Side-chain swaps in a minibinder against a Streptomyces I36 protein

The target was a Streptomyces protein of peptidase inhibitor family I36, or possibly one domain of it. Its binding site consisted of strands near the C-terminus and the loops beside them. None of these binders was made or assayed, and all structures and outcomes are computed predictions.

Target sequence: MTGSKLKQRLTGAAGVLALTAGLGVAGTAPAQAAPKDCPYPYVCFYQGNGKTGQYKDVTSGYQSVGRSSSATSIYNSRNDDVVYVRYSDGLVVCAPPKKQLNLSRYPAKSITGVRISSSPKC

Starting binder, 89 residues: GIIVTVPPEGSKIKITNTGADIMRKTYDKKTNILTVIASDKKEGQEVELKIKYPDPKKPNSKITIDVKYGDEEMSIEVPKKGIKLIFTN

Here is the predicted structure of the unmutated complex.
Amino acid sequence: MTGSKLKQRLTGAAGVLALTAGLGVAGTAPAQAAPKDCPYPYVCFYQGNGKTGQYKDVTSGYQSVGRSSSATSIYNSRNDDVVYVRYSDGLVVCAPPKKQLNLSRYPAKSITGVRISSSPKC
Amino acid sequence: GIIVTVPPEGSKIKITNTGADIMRKTYDKKTNILTVIASDKKEGQEVELKIKYPDPKKPNSKITIDVKYGDEEMSIEVPKKGIKLIFTN
């Protein structure tokens, strides 16, 4: 096992896109595949393995969240619509279609709103 | 991993290395985008951040951060009070 703590310099070299690597905690492991209980067209919120809420309407404003305020992941099952997740400190996270996100990487704070947009891109 | 800190007012963004290899850190003056690629070179995770600074010609411009981290892809609007993001794996 080699310790490779060498820092790379800013050299203008071509970027490396190795985006299929896992996220550390089994977040990219096969055991965490897209949830089967979140079919099109829902956006589903989870705390651990338990669904805490789901949403399907495109709206101009944010919908309130109940049990999903402390969700640890989301899955956006939509094909052409992004979802915006608003937090109590003003952070807004945008999840593209067909993405499952680990929300726990953001320091402890509450989700205060969810909004599905008809835009296909963040 | 790395920690990205955006202070209030969104002025100087700080990248704190907590054990990753920073493979590339490039600022493009034409687009006002700072690109950071970091990973452990062995089987570690690679994170790509594109941090877009506010356009000085657009007073309502916001800092945004596009994140690619493993198979995650997201976009973040940074609040005016700033934010800290933690990529520990």

At the start, the binder's seventh strand lay alongside a target strand, with a backbone hydrogen bond from binder Ser75 to target Cys94. Binder Met74, Ile76, Pro79 and Ile83 covered a largely nonpolar patch that included target Leu91, Val93, Leu101 and Tyr106. Binder Tyr69, Glu72 and Phe87 gathered around target Arg105. Every swap was made in the binder, and each variant was built on the running best and compared with it.

The first variant combined Glu73Tyr and Leu85Met, and it was inferior by the score. Glu73, on strand 7, had rested against target Pro96, while Leu85, on strand 8, had no consistent partner. The variant could not be placed reliably on the target, so neither the lost acid nor the more flexible methionine could be singled out. The starting design remained the running best.

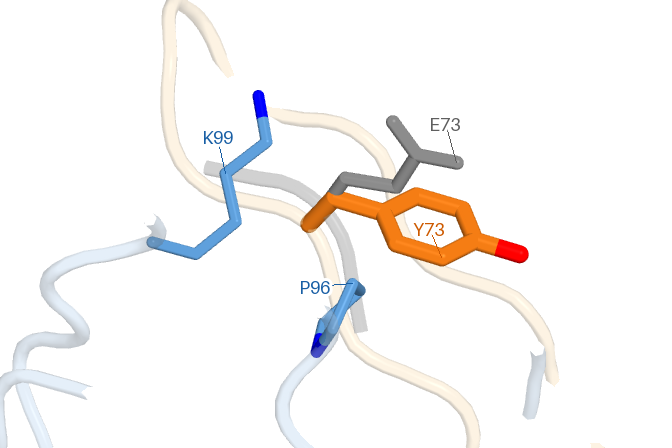
Glu73Tyr overlaid on the earlier pose near target Pro96 and Lys99, with the old side chain gray, the new one orange and target residues blue. Throughout, dashed lines are the polar contacts of just the one model drawn; a bond that most other predictions lack is treated as absent in the text.

With Arg24Leu and Ser75Thr, computed binding went up. Position 24, on strand 3, made no lasting target contact in either form. Thr75 kept serine's backbone bond to target Cys94 and its packing against target Cys122. The binder shifted, bringing its Asp71 against target Ala31 and its Ile86 into a backbone hydrogen bond with target Arg105. Threonine's branched side chain favors strands and may have steadied the paired edge, although its effect was not isolated. Both swaps were carried forward.

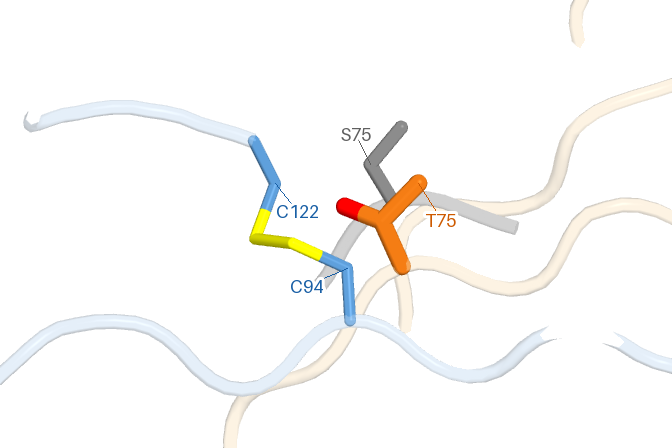
Ser75Thr beside target Cys94 and Cys122.

Glu72Trp with Phe87Trp was predicted to be severely damaging. Glu72 had formed a salt bridge with target Arg105, and Phe87 had leaned on the same arginine from strand 8. No dependable pose emerged afterward. Two bulky indoles probably crowded the arginine while depriving it of a countercharge.

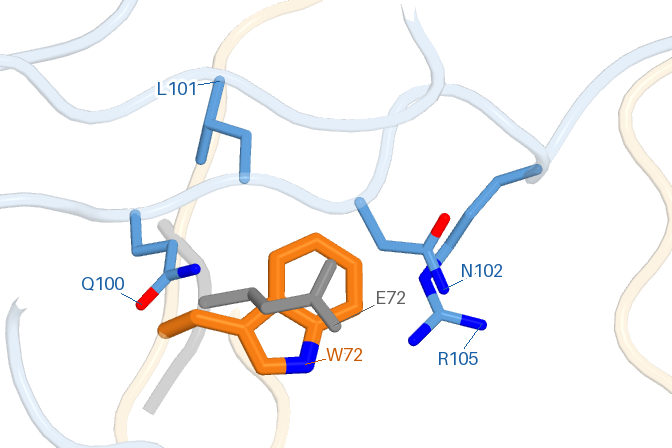
Glu72Trp on the earlier pose, with target Gln100, Leu101, Asn102 and Arg105.

The next pair, Lys25Val and Met74Pro, sent computed binding down sharply. Lys25, on strand 3, had no regular target contact, but Met74 had nestled against target Val93 and Leu101. The new placement was uncertain. Proline lacks both methionine's reach and a backbone NH, so it plausibly disrupted the packing and the strand together, though Lys25Val may also have contributed.

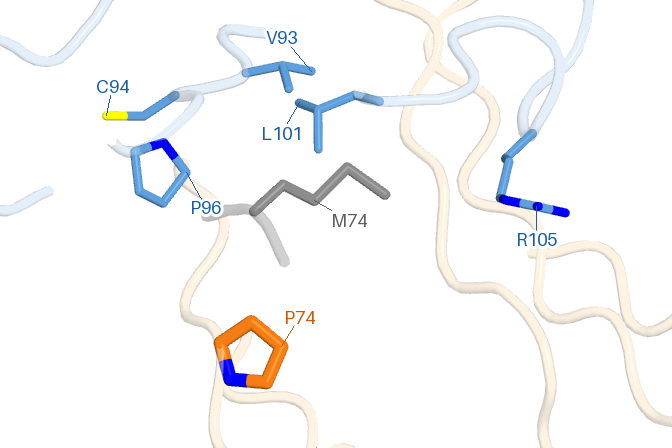
Met74Pro on the earlier pose, near target Val93, Cys94 and Leu101.

Under Gly70Trp and Ile86Asp, the modelled interface deteriorated. Gly70 sat in the loop before strand 7 without a target partner, and the backbone of Ile86 had bonded to target Arg105. No trustworthy pose was available to show new contacts. The turn may have needed glycine's flexibility, or aspartate, a poor strand former, may have loosened strand 8.

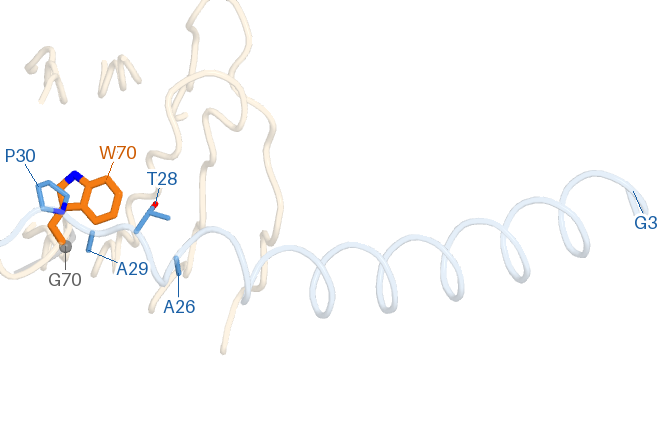
Gly70Trp with target Gly3, Ala26, Thr28, Ala29 and Pro30.

The variant carrying Ile37Lys and Ile76Leu was superior by the score. Ile76 had by then only grazed target Leu91, Val92 and Val93, whereas Leu76 packed against target Val93 and Tyr106. Binder Pro79 also reached target Asp89, although binder Asp71 left target Ala31. Leucine branches farther from the backbone, which may have suited this nonpolar patch. Position 37, on strand 4, had no steady contact before or after, making Leu76 the likelier contributor. This became the running best.

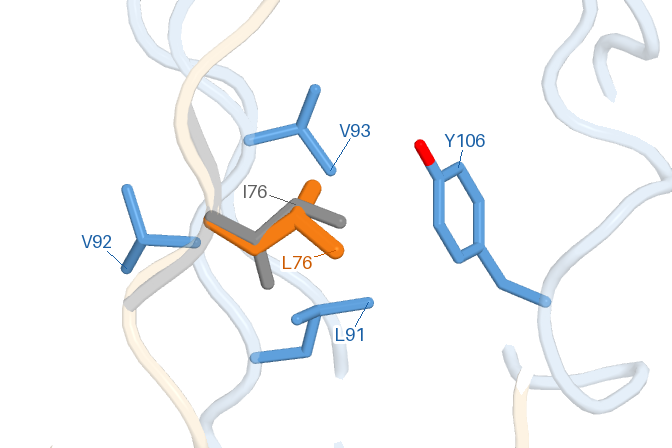
Ile76Leu among target Leu91, Val92, Val93 and Tyr106.

Ile83Leu and Ile86Gln, both on strand 8, left computed binding about level. Leu83 sat against target Leu91 as isoleucine had, suggesting that either aliphatic shape served. Ile86 had only brushed target Arg105 in the running best, and Gln86 held no consistent contact. The pose moved, and binder Pro79 lost target Asp89. Neither swap was kept.

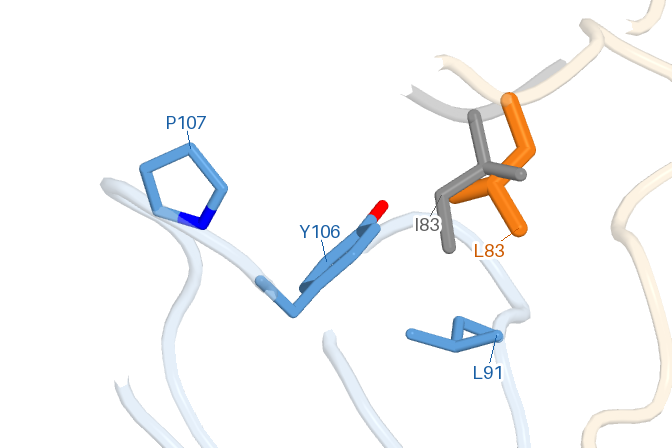
Ile83Leu near target Leu91, Tyr106 and Pro107.

Asn17Ala, Met23Ile, Leu24Ile and Lys37Ile were together predicted to be advantageous. These positions lay on strands 2 to 4, and none engaged the target steadily before or after, so their own contacts did not explain the gain. The pose nevertheless shifted: binder Asp71 regained target Ala31, binder Glu72 hydrogen-bonded to the backbone of target Asn102, and binder Leu76 packed against target Leu91. Strand-favoring isoleucines may have firmed up the fold behind the interface. All four swaps entered the running best, returning position 37 to its starting residue.

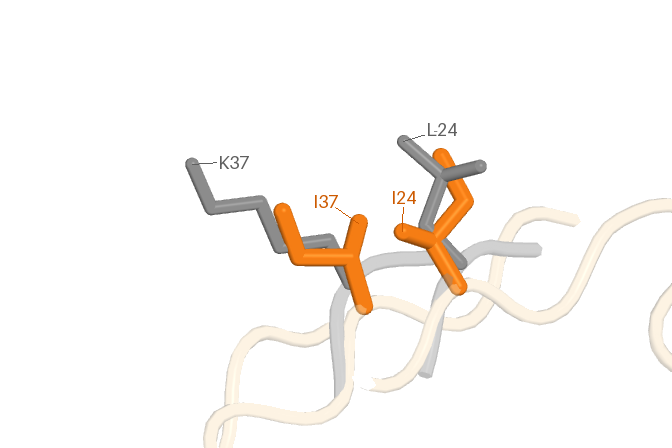
Leu24Ile and Lys37Ile, with no target residue close enough to draw.

After Glu77Tyr and Pro79His, the modelled interface deteriorated greatly. Tyr77 retained glutamate's backbone bond and packing with target Val92 and added target Tyr84 and Cys94, but the binder sat in a different pose. Pro79, in the loop after strand 7, had covered target Asp89, Gly90 and Leu91, of which His79 met only the glycine. Losing proline's rigid, nonpolar ring may have cost more than the tyrosine contacts supplied, or the tyrosine itself may have pulled the binder out of position.

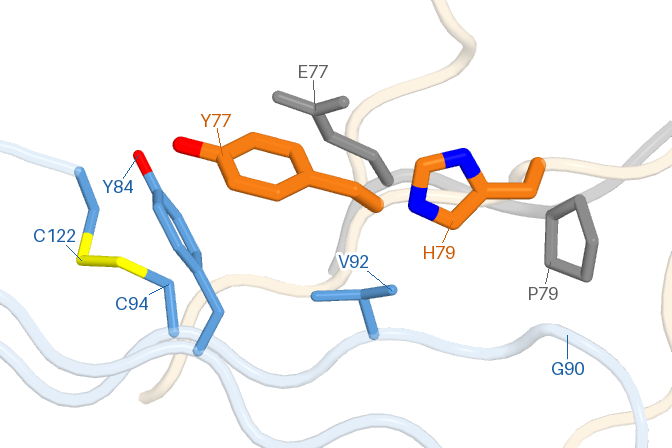
Glu77Tyr and Pro79His near target Tyr84, Gly90, Val92 and Cys94, with the old binder laid onto the new pose.

Pairing Glu77Pro with Ile86Glu gave a variant far inferior by the score. Both original residues had made backbone hydrogen bonds, Glu77 with target Val92 and Ile86 with target Arg105, and the variant found no well-defined position. Proline cannot donate a backbone hydrogen bond, which made it the stronger suspect in a paired strand.

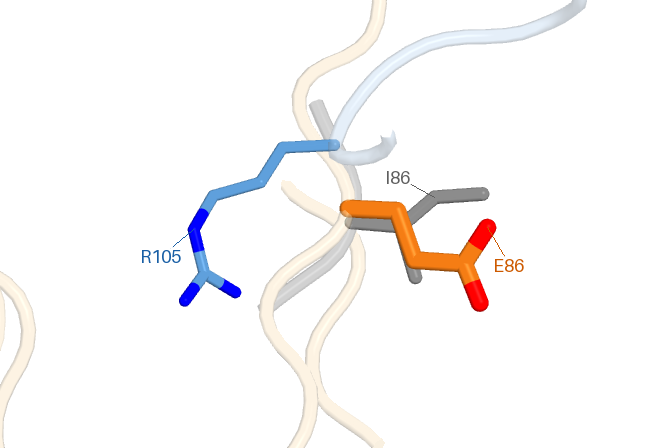
Ile86Glu on the earlier pose, beside target Arg105.

Tyr69Asp, Glu72Met, Leu76Lys and Phe87Arg came next, and computed binding went down steeply. Tyr69, on strand 6, and Phe87 had flanked target Arg105 while Glu72 paired with its charge. Leu76 had covered target Leu91 and Val93. The resulting pose was unreliable, but the chemistry suggested two problems: the target arginine lost its aromatic and salt-bridge partners while gaining a like-charged neighbor, and a lysine was set against a nonpolar patch.

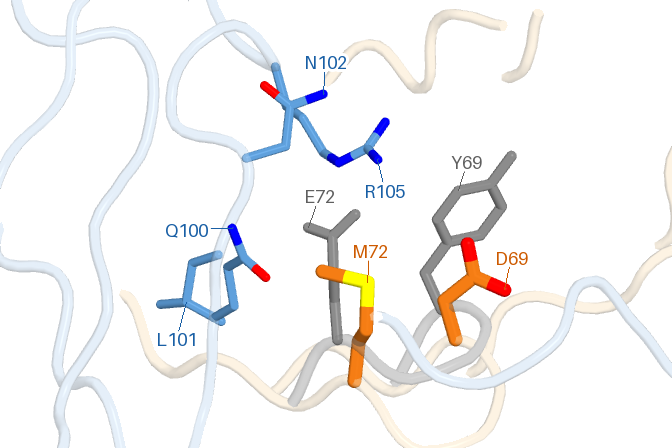
Glu72Met and Tyr69Asp on the earlier pose, with target Leu101, Asn102 and Arg105.

Two arginines, Glu73Arg and Leu76Arg, were predicted to be highly damaging. In the running best, Glu73 formed a salt bridge with target Lys99, and Leu76 lay on target Leu91 and Val93. No clear binding arrangement survived. Charge reversal could have repelled the lysine, and burying a charge at position 76 would have been costly, but the two effects were not separated.

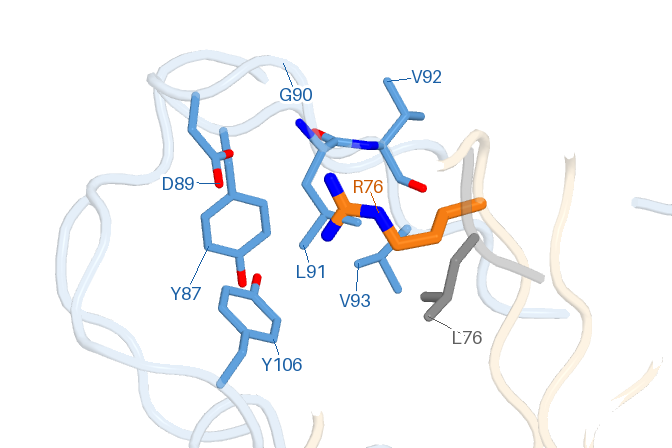
Leu76Arg on the earlier pose, near target Leu91, Val93 and Tyr106.

Pro8Ile, Tyr69Phe, Ile83Val and Ile86Glu were predicted to be tolerated, with essentially no net change. The pose shifted, and loop position 8 still had no target partner. Phe69 stayed against target Arg105, suggesting that the hydroxyl was dispensable, while the shorter Val83 only skimmed target Leu91. Glu86 kept the backbone bond to target Arg105 and added packing against target Pro107. Its acceptance here pointed further toward proline as the problem in the earlier Glu77Pro and Ile86Glu pair. The running best was unchanged.

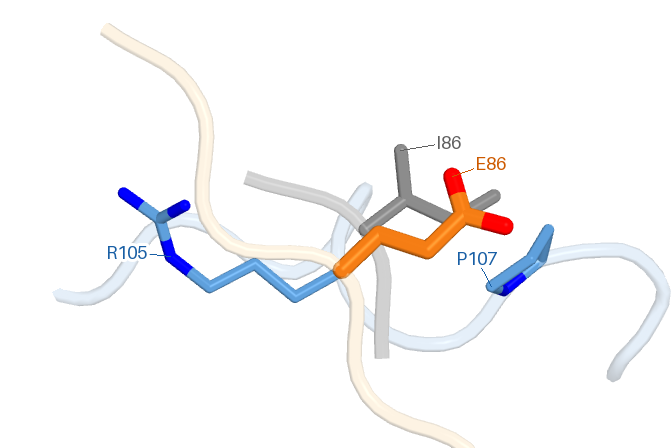
Ile86Glu with target Arg105 and Pro107.

The set of Glu9Asp, Gly19Asn, Glu48Ile and Thr75Asn was far inferior by the score. The first three positions, in two loops and strand 5, had no stable target contacts in either form. Asn75 preserved threonine's contacts with target Cys94 and Cys122. As the binder moved, its Met74 gained target Tyr106, but its Asp71 left target Ala31, and hydrogen bonds were lost from binder Glu72 to target Asn102 and from binder Thr88 to target Arg105. Asparagine's weaker strand preference was one possible cause, and strain from the other swaps was another.

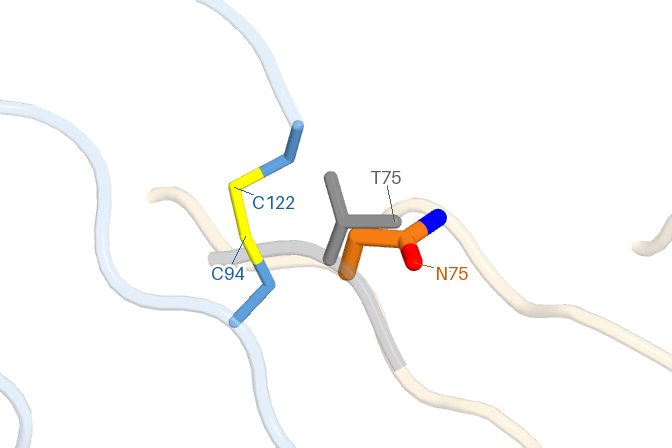
Thr75Asn next to target Cys94 and Cys122.

With Val47Leu, Met74Glu, Leu76Val and Ile86Lys, computed binding went down by a wide margin. Val47, on strand 5, had no regular target contact, and Ile86 had bonded through its backbone to target Arg105. Met74 and Leu76 had together covered target Leu91, Val93 and Leu101. The variant had no convincing pose. An acid at 74 and a shorter side chain at 76 probably weakened that hydrophobic cover, and Lys86 added positive charge near the target arginine.

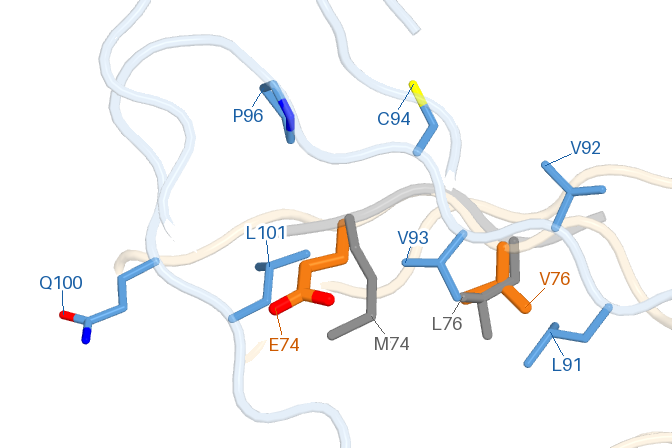
Met74Glu and Leu76Val on the earlier pose, with target Leu91, Val93 and Leu101.

Glu73Asp plus Leu76Lys made the modelled interface deteriorate badly. The contacts of Glu73 with target Lys99, and of Leu76 with target Leu91 and Val93, gave way to an uncertain placement. Aspartate kept the negative charge, though with less reach. Lys76 seemed the larger liability, since it again offered a charge to hydrocarbon side chains.

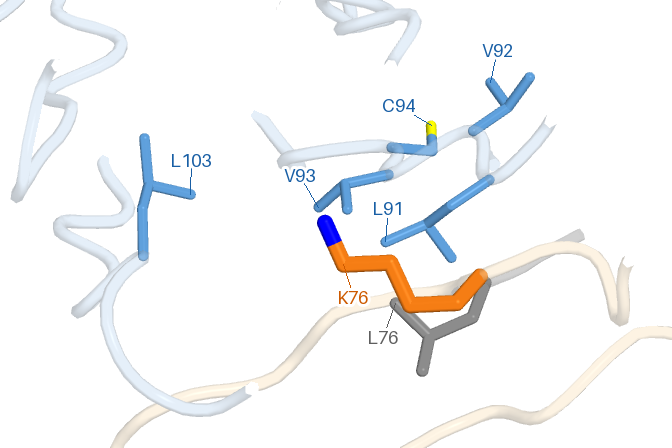
Leu76Lys on the earlier pose, near target Leu91, Val92 and Val93.

The combination of Tyr69Ile, Met74Trp, Leu76Asp and Phe87Tyr was predicted to be very damaging. It altered both rings that had rested on target Arg105, along with both side chains on target Val93, and left the binder without a reliable position. Asp76 fitted the pattern of charges faring poorly there, although tryptophan's bulk or the missing ring at 69 could also have mattered.

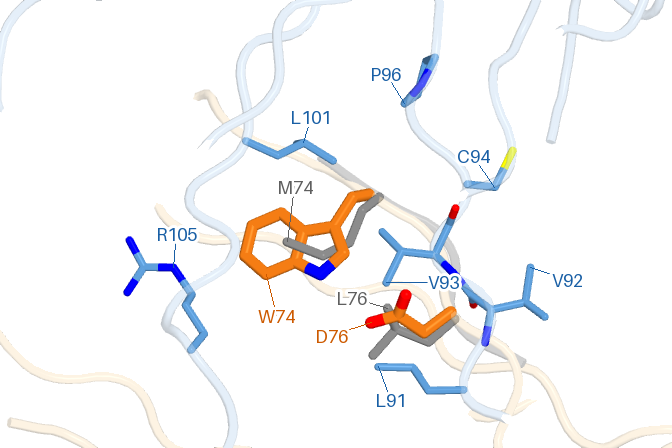
Met74Trp and Leu76Asp on the earlier pose, with target Leu91, Val93, Leu101 and Arg105.

When Lys25Val was joined with Lys84Glu, computed binding went down heavily. Lys84, on strand 8, had lightly touched target Arg105, Tyr106 and Pro107. The variant lay in a different pose, with Glu84 grazing target Val16 and Leu19, and the previously unengaged position 25 grazing target Leu10. The faint original contacts did not explain so large a loss. Lys25Val had now appeared in two poor variants, but never alone.

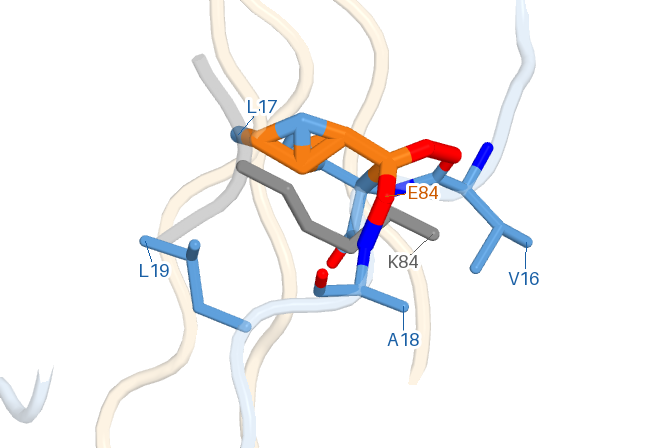
Lys84Glu near target Val16, Leu17, Ala18 and Leu19, with the old binder laid onto the new pose.

Glu77Gln with Ile86Lys was greatly inferior by the score. Gln77 maintained the backbone bond and packing with target Val92, but Lys86 only brushed target Arg105, where isoleucine had made a backbone bond. The pose shifted, separating binder Asp71 from target Ala31 and breaking the bond from binder Glu72 to target Asn102. Both swaps made the binder more positive, and repulsion between Lys86 and the target arginine was a plausible contributor.

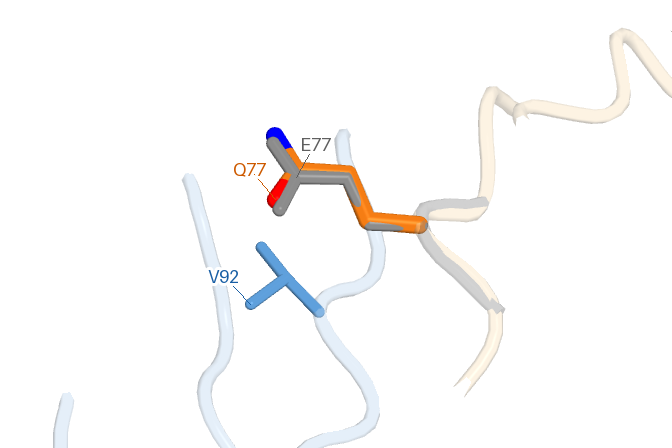
Glu77Gln beside target Val92, with the old binder laid onto the new pose.

The best design overall was the variant that introduced Asn17Ala, Met23Ile, Leu24Ile and Lys37Ile. Its net changes from the start were Asn17Ala, Met23Ile, Arg24Ile, Ser75Thr and Ile76Leu. It was far superior to the starting design by the score, and its interface was predicted with confidence.

Final binder: GIIVTVPPEGSKIKITATGADIIIKTYDKKTNILTVIASDKKEGQEVELKIKYPDPKKPNSKITIDVKYGDEEMTLEVPKKGIKLIFTN

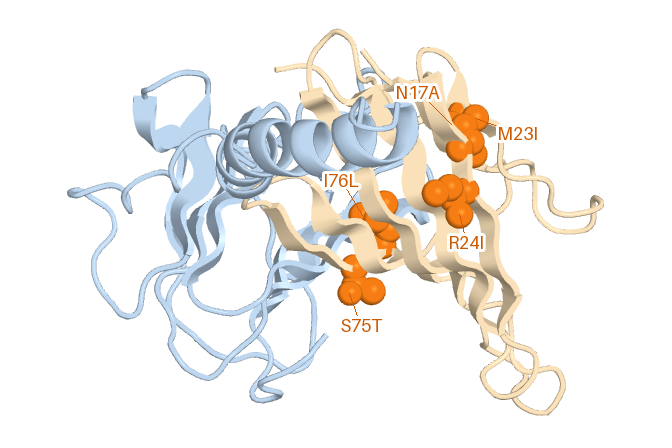
The whole final complex, with the target pale blue, the binder pale orange and side chains that differ from the start as orange spheres.

For this target, the predictions favored a binder strand paired backbone to backbone, with position 75 bonded to target Cys94 and position 77 to target Val92. Threonine and glutamate held those positions in the best design. Beside them, the preferred side chains were nonpolar and of moderate size: Met74 on target Val93 and Leu101, Leu76 on target Leu91 and Val93, Pro79 over target Asp89 to Leu91, and isoleucine or leucine at 83 on target Leu91.

Around that patch, the predictions favored acids opposite the target's positive charges, with binder Glu72 meeting target Arg105 and binder Glu73 meeting target Lys99. The arginine was further held by tyrosine or phenylalanine at binder position 69, phenylalanine at 87, and backbone bonds from 86 and 88. Position 86 accepted isoleucine, glutamine or glutamate, whereas variants with lysine or aspartate there fared poorly.

The predictions argued against charges at binder positions 74 and 76, proline within the paired strand, and paired tryptophans or added positive charge around target Arg105. Strand-favoring residues behind the interface may help, though not everywhere, as both Lys25Val variants cautioned. Because every variant carried several swaps, these preferences for single positions remain inferences.